# Substitutions in an antibody Fv against a Massilia protein

The target is the transporter associated domain-containing protein from Massilia, possibly a single domain of it.

Target sequence (residues unprefixed): MAAGSWLLDGDLPLARLRELLGIGLALPGEASGAYQTLAGFVLEQLGHMPAASDRFVWERYRFEVVDMDRHRIDRVLVSELGEAGGTAPAQPR

Starting Fv (heavy chain H:, light chain L:, each numbered sequentially): VH: EVQLEESGPELVRPGTSVKISCKASGYDTKNHLLGWVKQRPGHGFEWIGDIYPENGKVTNNEKFRGKAILTADTSSSTAYMQLSSLTSEDSAVYFCARSDWRILSMDYWGQGTSVTVSS VL: DIVLTQAAFSNPVTLGASASISCRSSKSLLDGDGIQLLYWYLQKPGQSPQLLIYQASNRASGAPDRFSGSGSGTDFTLRISRVEAEDVGVYYCAQDDGKRLTFGGGTKLEIK

The predicted pose of the binder on its target:
């Protein structure tokens, strides 16, 4: 079985990201309302001016900036890490 | 202190080209977009485009594609705009401006470069 | 394209009085993270533009606290309490959605 991989728009709402990935957990900063989109989450995690190829790992996913639209994140590649011991995203209760 | 110093005024003939510069200091210059804006009396401000100096990526306003060429030299912290095939419509003051990624727009501007295209 | 509309002139104001300058956008400026992507600049005579307000209501570094911004969606206002002589100039609203930057036509503030 191949790990999932998604090319997503930066303006994708976080609720839809969680649905797509099957994540039941709130993302860091989501409960506080600091951001509401995939781009907002990525920017918070990077903490600096994003550029193509910038990336990070959160839980079982890798997030990579693929393209910038001036100072805004345009597209993000989200990859599920398929390593030993890796599992599907947490199931909703 | 953020400083953007543009090159001096230009008086040029129609059909020629001109290249103006914007030297940046007081911040991490390679990691901020540097944009260019045209101001003519009675026409307000028009955004020309930006460059991200670290990787040289340019975004142009479609209206200026083919008119303005943006480049940057990170070793000297200097951005350039070349205007080609000059006409009287290109007579204007041209500003460079830094954008900030948290503000999401231009926060500091150069002093402006006057370009006069005279027949 | 997004069009920003401003009146060319404000009503002349007396020193120390308040002034308001309006900007109307042809489309909503609210982004997906709830940010109003509207900016206010002042160009004093013979000077380059100065950022006063970013993202509709945040005062930029160096802007006097008598300047404030409000509004949402398509209608935005810059307010100047206690107008001073040094506030003379042209006030521009601008929008920047990451793809394009566009400016209003500017509103000239006049002191009686």
């Amino acid at each position: 079985m191949a790990a999932g991989s998604w090319l997503l728009d930066g303006d994708l709402p976080l609720a839809r990201l969680r649905e797509l990935l099957g994540i039941g957990l709130a993302l860091p900063g989501e409960a506080s309302g600091a951001y509401q989109t995939l781009a907002g989450f990525v920017l918070e995690q990077l903490g600096h001016m994003p550029a193509a190829s910038d990336r990070f790992v959160w839980e079982r996913y890798r997030f990579e900036v693929v393209d910038m639209d001036r100072h805004r994140i345009d597209r993000v590649l989200v990859s599920e890490l398929g390593e030993a011991g890796g599992t599907a995203p947490a199931q909703p209760r | 202190e953020v400083q953007l110093e543009e090159s001096g005024p230009e008086l040029v003939r129609p059909g020629t080209s001109v290249k103006i510069s914007c030297k940046a200091s007081g911040y991490d210059t390679k990691n901020h977009l540097l944009g260019w804006v045209k101001q003519r009396p009675g026409h307000g401000f028009e955004w020309i485009g930006d460059i991200y100096p670290e990787n040289g990526k340019v975004t142009n306003n479609e209206k200026f594609r083919g008119k303005a060429i943006l480049t940057a030299d990170t070793s000297s912290s200097t951005a350039y705009m070349q205007l080609s095939s000059l006409t009287s419509e290109d007579s204007a003051v041209y500003f460079c401006a830094r954008s900030d990624w948290r503000i999401l727009s231009m926060d500091y501007w150069g002093q402006g470069t006057s370009v006069t295209v005279s027949s | 394209d997004i069009v920003l509309t401003q009146a060319a002139f404000s009503n002349p104001v007396t020193l120390g009085a308040s002034a308001s300058i309006s900007c109307r956008s042809s489309k909503s400026l609210l982004d997906g993270d709830g940010i109003q992507l509207l900016y206010w600049y002042l160009q004093k005579p013979g000077q380059s533009p100065q950022l006063l307000i970013y993202q509709a209501s945040n005062r930029a570094s160096g802007a006097p606290d008598r300047f404030s911004g409000s509004g949402s969606g398509t209608d935005f206002t810059l307010r100047i309490s206690r107008v001073e002589a040094e506030d003379v100039g042209v006030y521009y609203c601008a929008q920047d959605d990451g793809k394009r930057l566009t400016f209003g036509g500017g509103t000239k503030l006049e002191i009686k």

Every structure here, like every gain, loss or neutral effect, is a computational estimate rather than a measurement.

## L:G98→E

Q: Say we engineer L:G98→E into the starting design. Gain, loss, or no real change in binding?

A: No real change is predicted. L:G98, in CDR-L3, only grazes the target from D69 to R72, and the glutamate finds no lasting partner. The starting design remains the current lead.

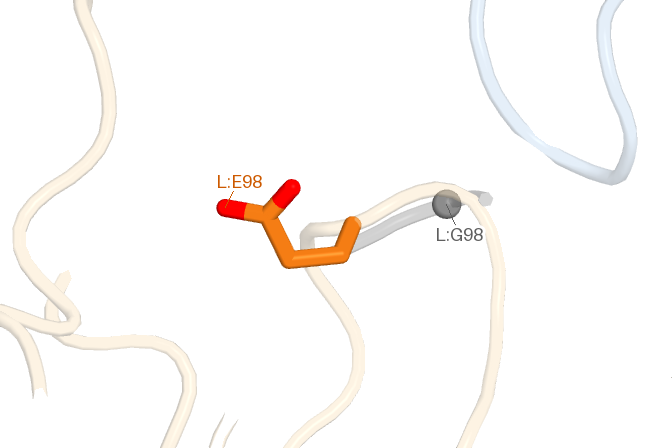
L:G98→E with the old binder overlaid on the new pose, old side chain gray and new orange; target residues, blue in other close-ups, are too distant to appear. The close-ups each come from a single predicted structure, whose polar contacts are dashed; a bond that most other predictions lack is treated as absent in the text.

## H:Y52→L

Q: What does H:Y52→L do to binding?

A: It leaves predicted binding about the same. The CDR-H2 tyrosine rests against target M49, whereas leucine holds no steady contact, so that packing seems to contribute little here. The tyrosine stays.

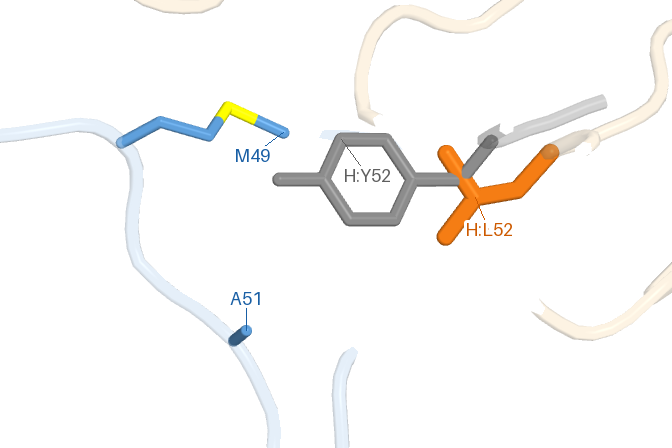
H:Y52→L beside target M49 and A51.

## H:T59→S/L:G32→A

Q: Is binding gained or reduced with H:T59→S/L:G32→A?

A: Neither; it is computed to be essentially unchanged. In CDR-H2, serine lies against target R70 as threonine does, suggesting the methyl group is dispensable. In CDR-L1, alanine adds only a glancing contact with D11 to those glycine makes with Q36 and T37. Neither substitution is kept.

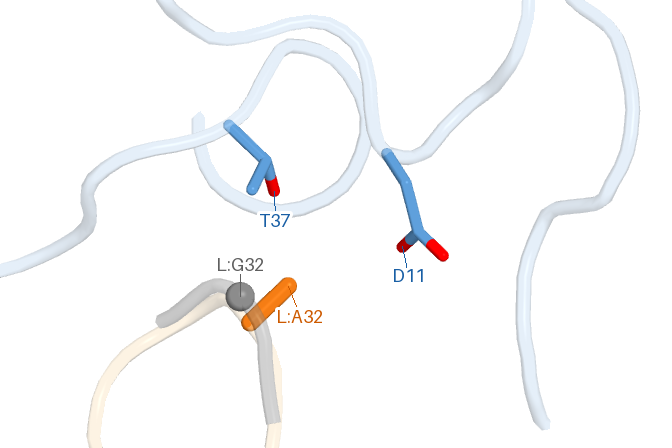
L:G32→A with target D11 and T37.

## H:L33→Y/L:D96→Y

Q: Is binding diminished in the H:L33→Y/L:D96→Y variant?

A: Yes, predicted binding falls sharply. In the current lead, H:L33 of CDR-H1 sits against target R70 and H71, and L:D96 of CDR-L3 forms a salt bridge with R70. The variant cannot be placed reliably on the target. Lost charge or crowding by the rings could be responsible, and both substitutions are dropped.

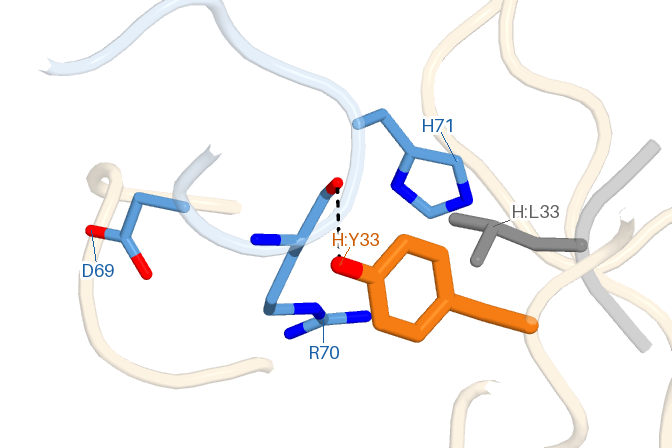
H:L33→Y with target D69, R70 and H71.

## H:E54→F

Q: Would you say H:E54→F favours or disfavours binding?

A: It favours binding in the prediction. The CDR-H2 glutamate has no stable partner, while phenylalanine packs against target A51 and R93. A flat ring plausibly suits both a small nonpolar side chain and an arginine. Nearby, H:N31 gains a hydrogen bond to R93, H:Y52 gains one to the M49 backbone, and H:L33 reaches M49. This variant becomes the current lead.

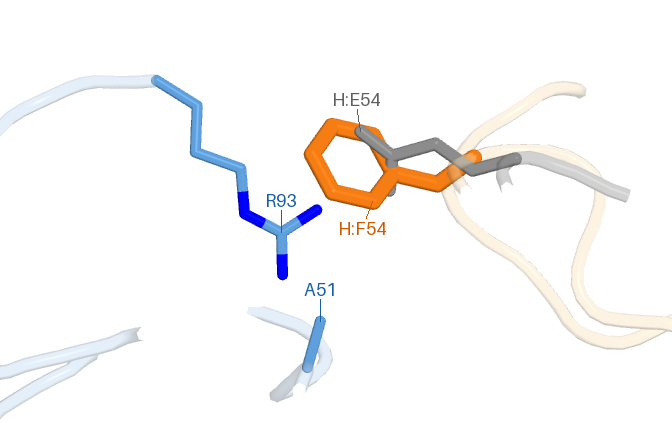
H:E54→F with target A51 and R93.

## H:F54→G

Q: Suppose we now introduce H:F54→G. Gain, loss, or no real change?

A: A predicted loss. Glycine gives up the packing against A51 and R93, and the contacts just gained by H:N31, H:L33 and H:Y52 disappear too. The earlier benefit therefore seems to come from adding the ring, more than from removing the glutamate. H:F54 stays.

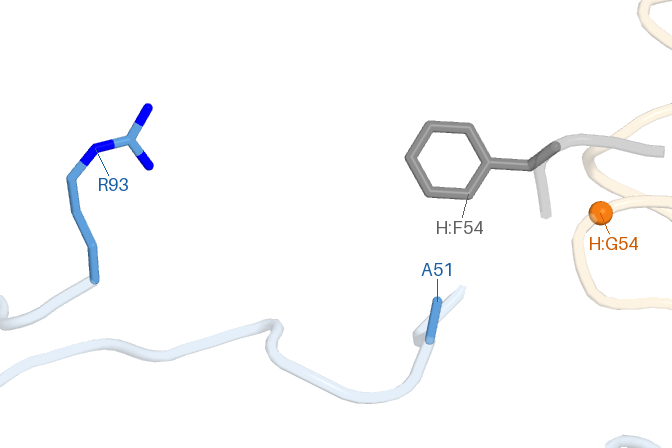
H:F54→G with target A51 and R93.

## H:S99→R/L:G32→L

Q: Can you explain what H:S99→R/L:G32→L does to binding?

A: It severely impairs modelled binding. H:S99, in CDR-H3, has no persistent target contact, and L:G32 only skims Q36 and T37. With no trustworthy structure for the variant, the contacts offer no explanation. A long cation near target R70 may be unwelcome, but the leucine could also contribute. Neither is retained.

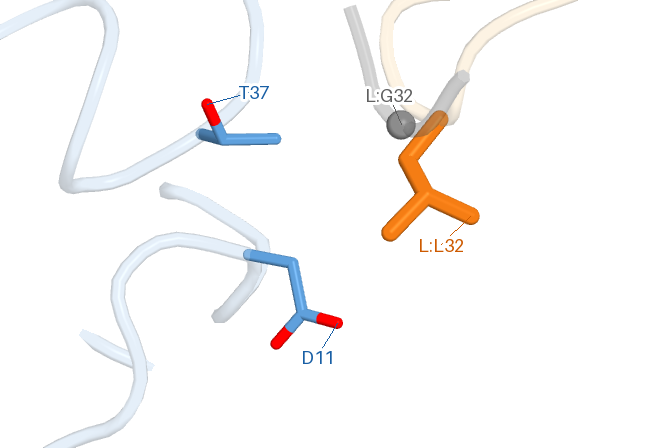
L:G32→L with target D11 and T37.

## H:S99→K/H:S105→G

Q: Is binding gained or reduced with H:S99→K/H:S105→G?

A: Greatly reduced, by the prediction. Of these two CDR-H3 serines, only H:S105 brushes the target, at H71, and the variant's binding position is uncertain. Two variants with a positive H:99 now fare badly, which suggests repulsion or crowding. Each carries a second substitution, however, and glycine might loosen the loop. The current lead stands.

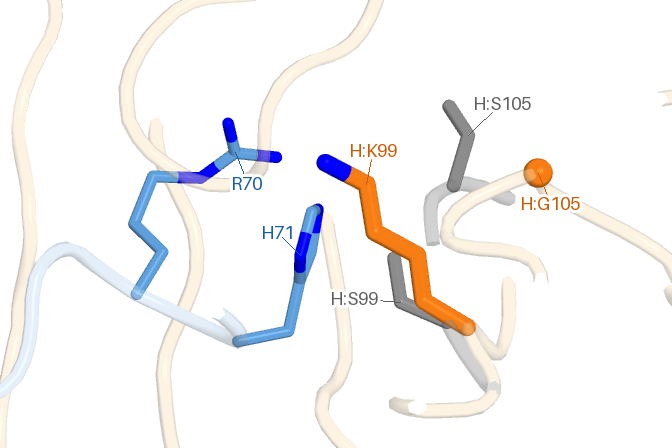
H:S99→K/H:S105→G overlaid on the earlier design's pose, with target R70 and H71.

## L:D96→K

Q: Is binding diminished in the L:D96→K variant?

A: Yes, it is expected to be far weaker. The aspartate that pairs with target R70 is gone, and no dependable complex emerges. This single substitution shows that the position matters, probably because an attraction to the arginine becomes a repulsion. L:D96 stays.

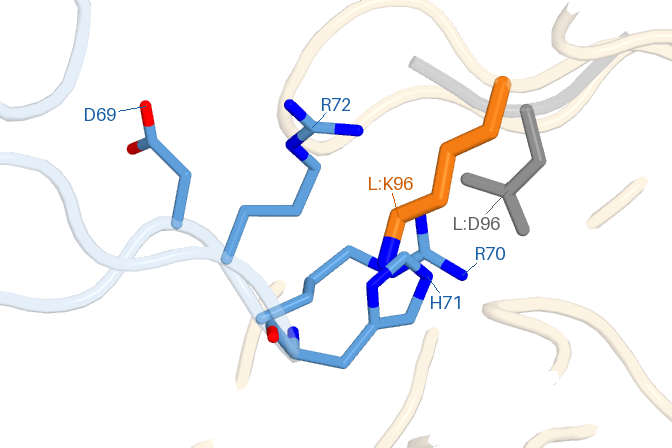
L:D96→K overlaid on the earlier design's pose, with target D69, R70, H71 and R72.

## H:M106→I/L:D33→E

Q: Does H:M106→I/L:D33→E favour or disfavour binding?

A: It is predicted to favour binding. L:D33, in CDR-L1, already lies against target Y35 and T37, and hydrogen-bonds to the T37 side chain and the Q36 and T37 backbone. Glutamate keeps all this, packs against Q36, bonds to it through its own backbone, and adds a hydrogen bond to the backbone of G40, in a helix.

The extra methylene plausibly supplies the reach. Neither residue at H:106, in CDR-H3, steadily contacts the target, though an indirect contribution remains possible. Both substitutions enter the current lead.

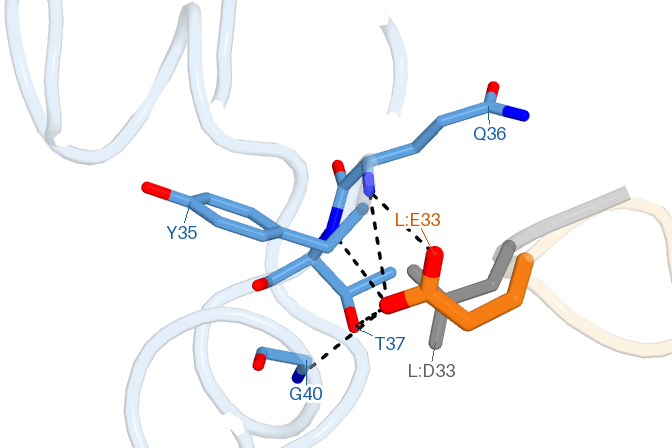
L:D33→E with target Y35, Q36, T37 and G40.

## H:Y52→G/L:G98→W

Q: Say we build in H:Y52→G/L:G98→W. Gain, loss, or no real change?

A: A large computed loss. In the current lead, H:Y52 rests on target M49 and A51, and the L:G98 backbone hydrogen-bonds to R70. The variant has no convincing placement. Each position tolerates a different substitution in the starting design, but removing a whole side chain may leave a gap, and tryptophan may be too bulky. We cannot separate the two, and neither is kept.

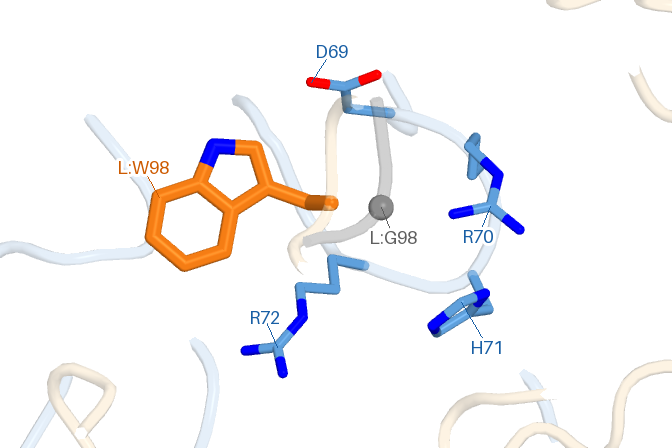
L:G98→W with target D69, R70, H71 and R72.

## H:S99→D/L:G32→P

Q: What does H:S99→D/L:G32→P do to binding?

A: It enhances predicted binding. H:S99 by now just grazes target R70, whereas aspartate forms a salt bridge with it and both packs against and hydrogen-bonds to H71. That charge pairing fits the poor results with arginine and lysine here.

Proline replaces glycine's faint contacts at Q36 and T37 with packing against D11, and may stiffen CDR-L1. Either substitution or both could supply the gain, and both join the current lead.

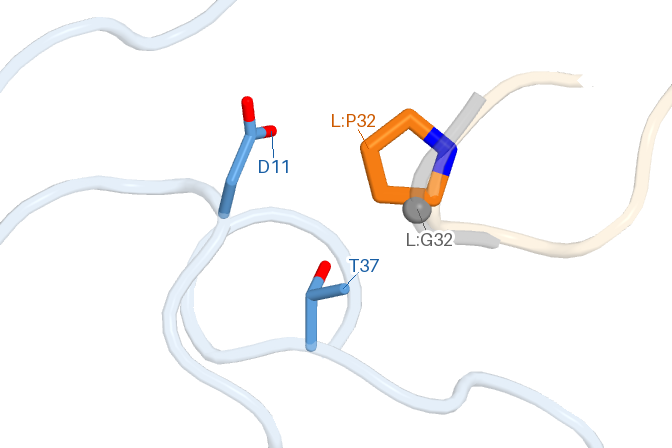
L:G32→P with target D11 and T37.

## H:Y52→F

Q: Is binding gained or reduced with H:Y52→F?

A: Neither; the prediction hardly moves. Without the hydroxyl, this residue loses its hydrogen bonds to target R93 and the M49 backbone, along with its A51 contact, but the ring still meets M49. Perhaps in compensation, H:N31 bonds to the M49 backbone and H:W101 settles against G47. The current lead keeps tyrosine.

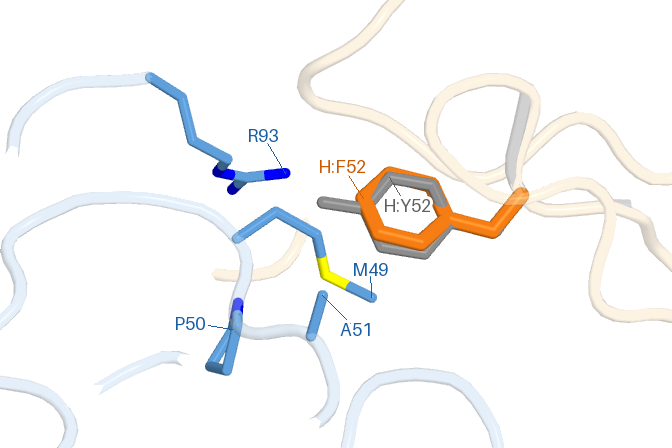
H:Y52→F with target M49, P50, A51 and R93.

## L:D96→Y

Q: Is binding diminished with L:D96→Y alone?

A: Yes, modelled binding drops steeply. Tyrosine lies against target R70, H71 and R72 and hydrogen-bonds to the D69 backbone, while H:W101 gains contact with G47. Yet this position's salt bridge to R70 is lost, as are the H:K57 bridge to D67, the H:D50 packing against R70 and the L:G98 backbone bond to R70. The new contacts apparently cannot replace this charged network, so the aspartate stays.

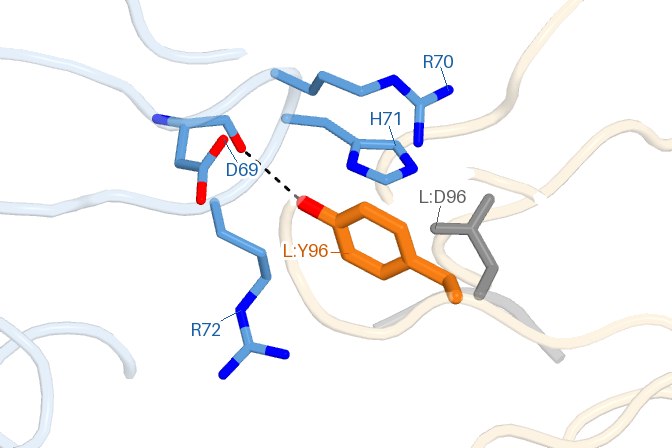
L:D96→Y with target D69, R70, H71 and R72.

## H:L104→N/L:L101→I

Q: Would you expect H:L104→N/L:L101→I to favour or disfavour binding?

A: It is predicted to do neither. In CDR-H3, asparagine preserves leucine's packing against target H71 and the hydrogen bond made by its backbone. In CDR-L3, isoleucine packs against R70, which leucine scarcely reaches. Salt bridges from L:D31 to R72 and from L:K99 to D69 are lost, possibly offsetting that closer fit. The pair is not adopted.

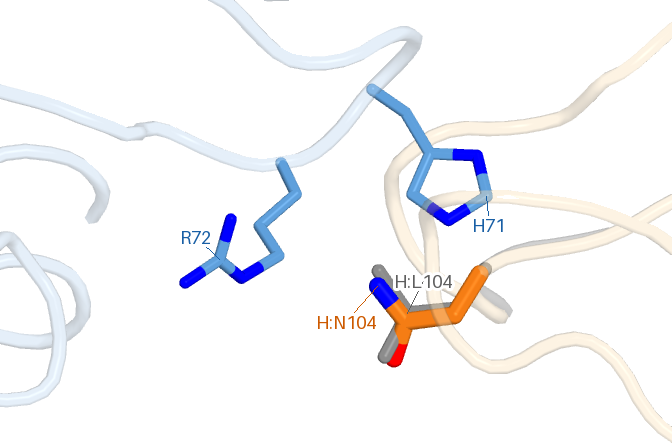
H:L104→N with target H71 and R72.

## The resulting design

The best design overall carries H:E54→F/H:S99→D/H:M106→I/L:G32→P/L:D33→E. It is predicted to bind far better than the starting Fv, and its interface is modelled with confidence.

Final sequence: VH: EVQLEESGPELVRPGTSVKISCKASGYDTKNHLLGWVKQRPGHGFEWIGDIYPFNGKVTNNEKFRGKAILTADTSSSTAYMQLSSLTSEDSAVYFCARDDWRILSIDYWGQGTSVTVSS VL: DIVLTQAAFSNPVTLGASASISCRSSKSLLDPEGIQLLYWYLQKPGQSPQLLIYQASNRASGAPDRFSGSGSGTDFTLRISRVEAEDVGVYYCAQDDGKRLTFGGGTKLEIK

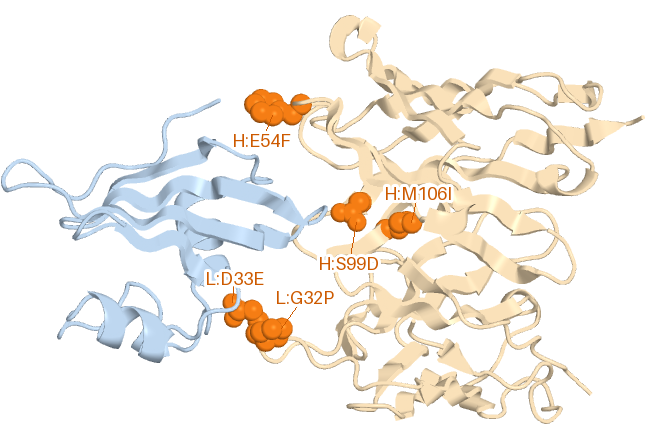
The whole final complex, target pale blue and binder pale orange, with side chains that differ from the start as orange spheres.

## What this target wants from a binder

Above all, the predictions favour acidic side chains around target R70. H:D50, H:D99 and L:D96 form salt bridges with it, while H:L33, H:W47 and H:T59 pack around it. The evidence is firmest for L:D96, where lysine or tyrosine alone is very costly.

Around target M49, A51 and R93, they favour aromatic packing, most clearly phenylalanine at H:54. H:52 accepts tyrosine or phenylalanine, and leucine in the starting design. In CDR-L1, they favour glutamate at L:33 reaching target Q36, T37 and G40, and proline at L:32 against D11, although these, like H:D99, are assessed only in pairs.

H:W101 covers target L43, H48 and M49, while H:K57, L:K99 and L:D31 pair with D67, D69 and R72 respectively; none of these binder positions is substituted. H:59 and H:104 appear to allow some latitude.

The predictions argue against removing the acid at L:96 or the ring at H:54. Less certainly, because the evidence comes from paired substitutions, they also argue against a positive charge at H:99, glycine at H:52, and large rings at H:33 or L:98.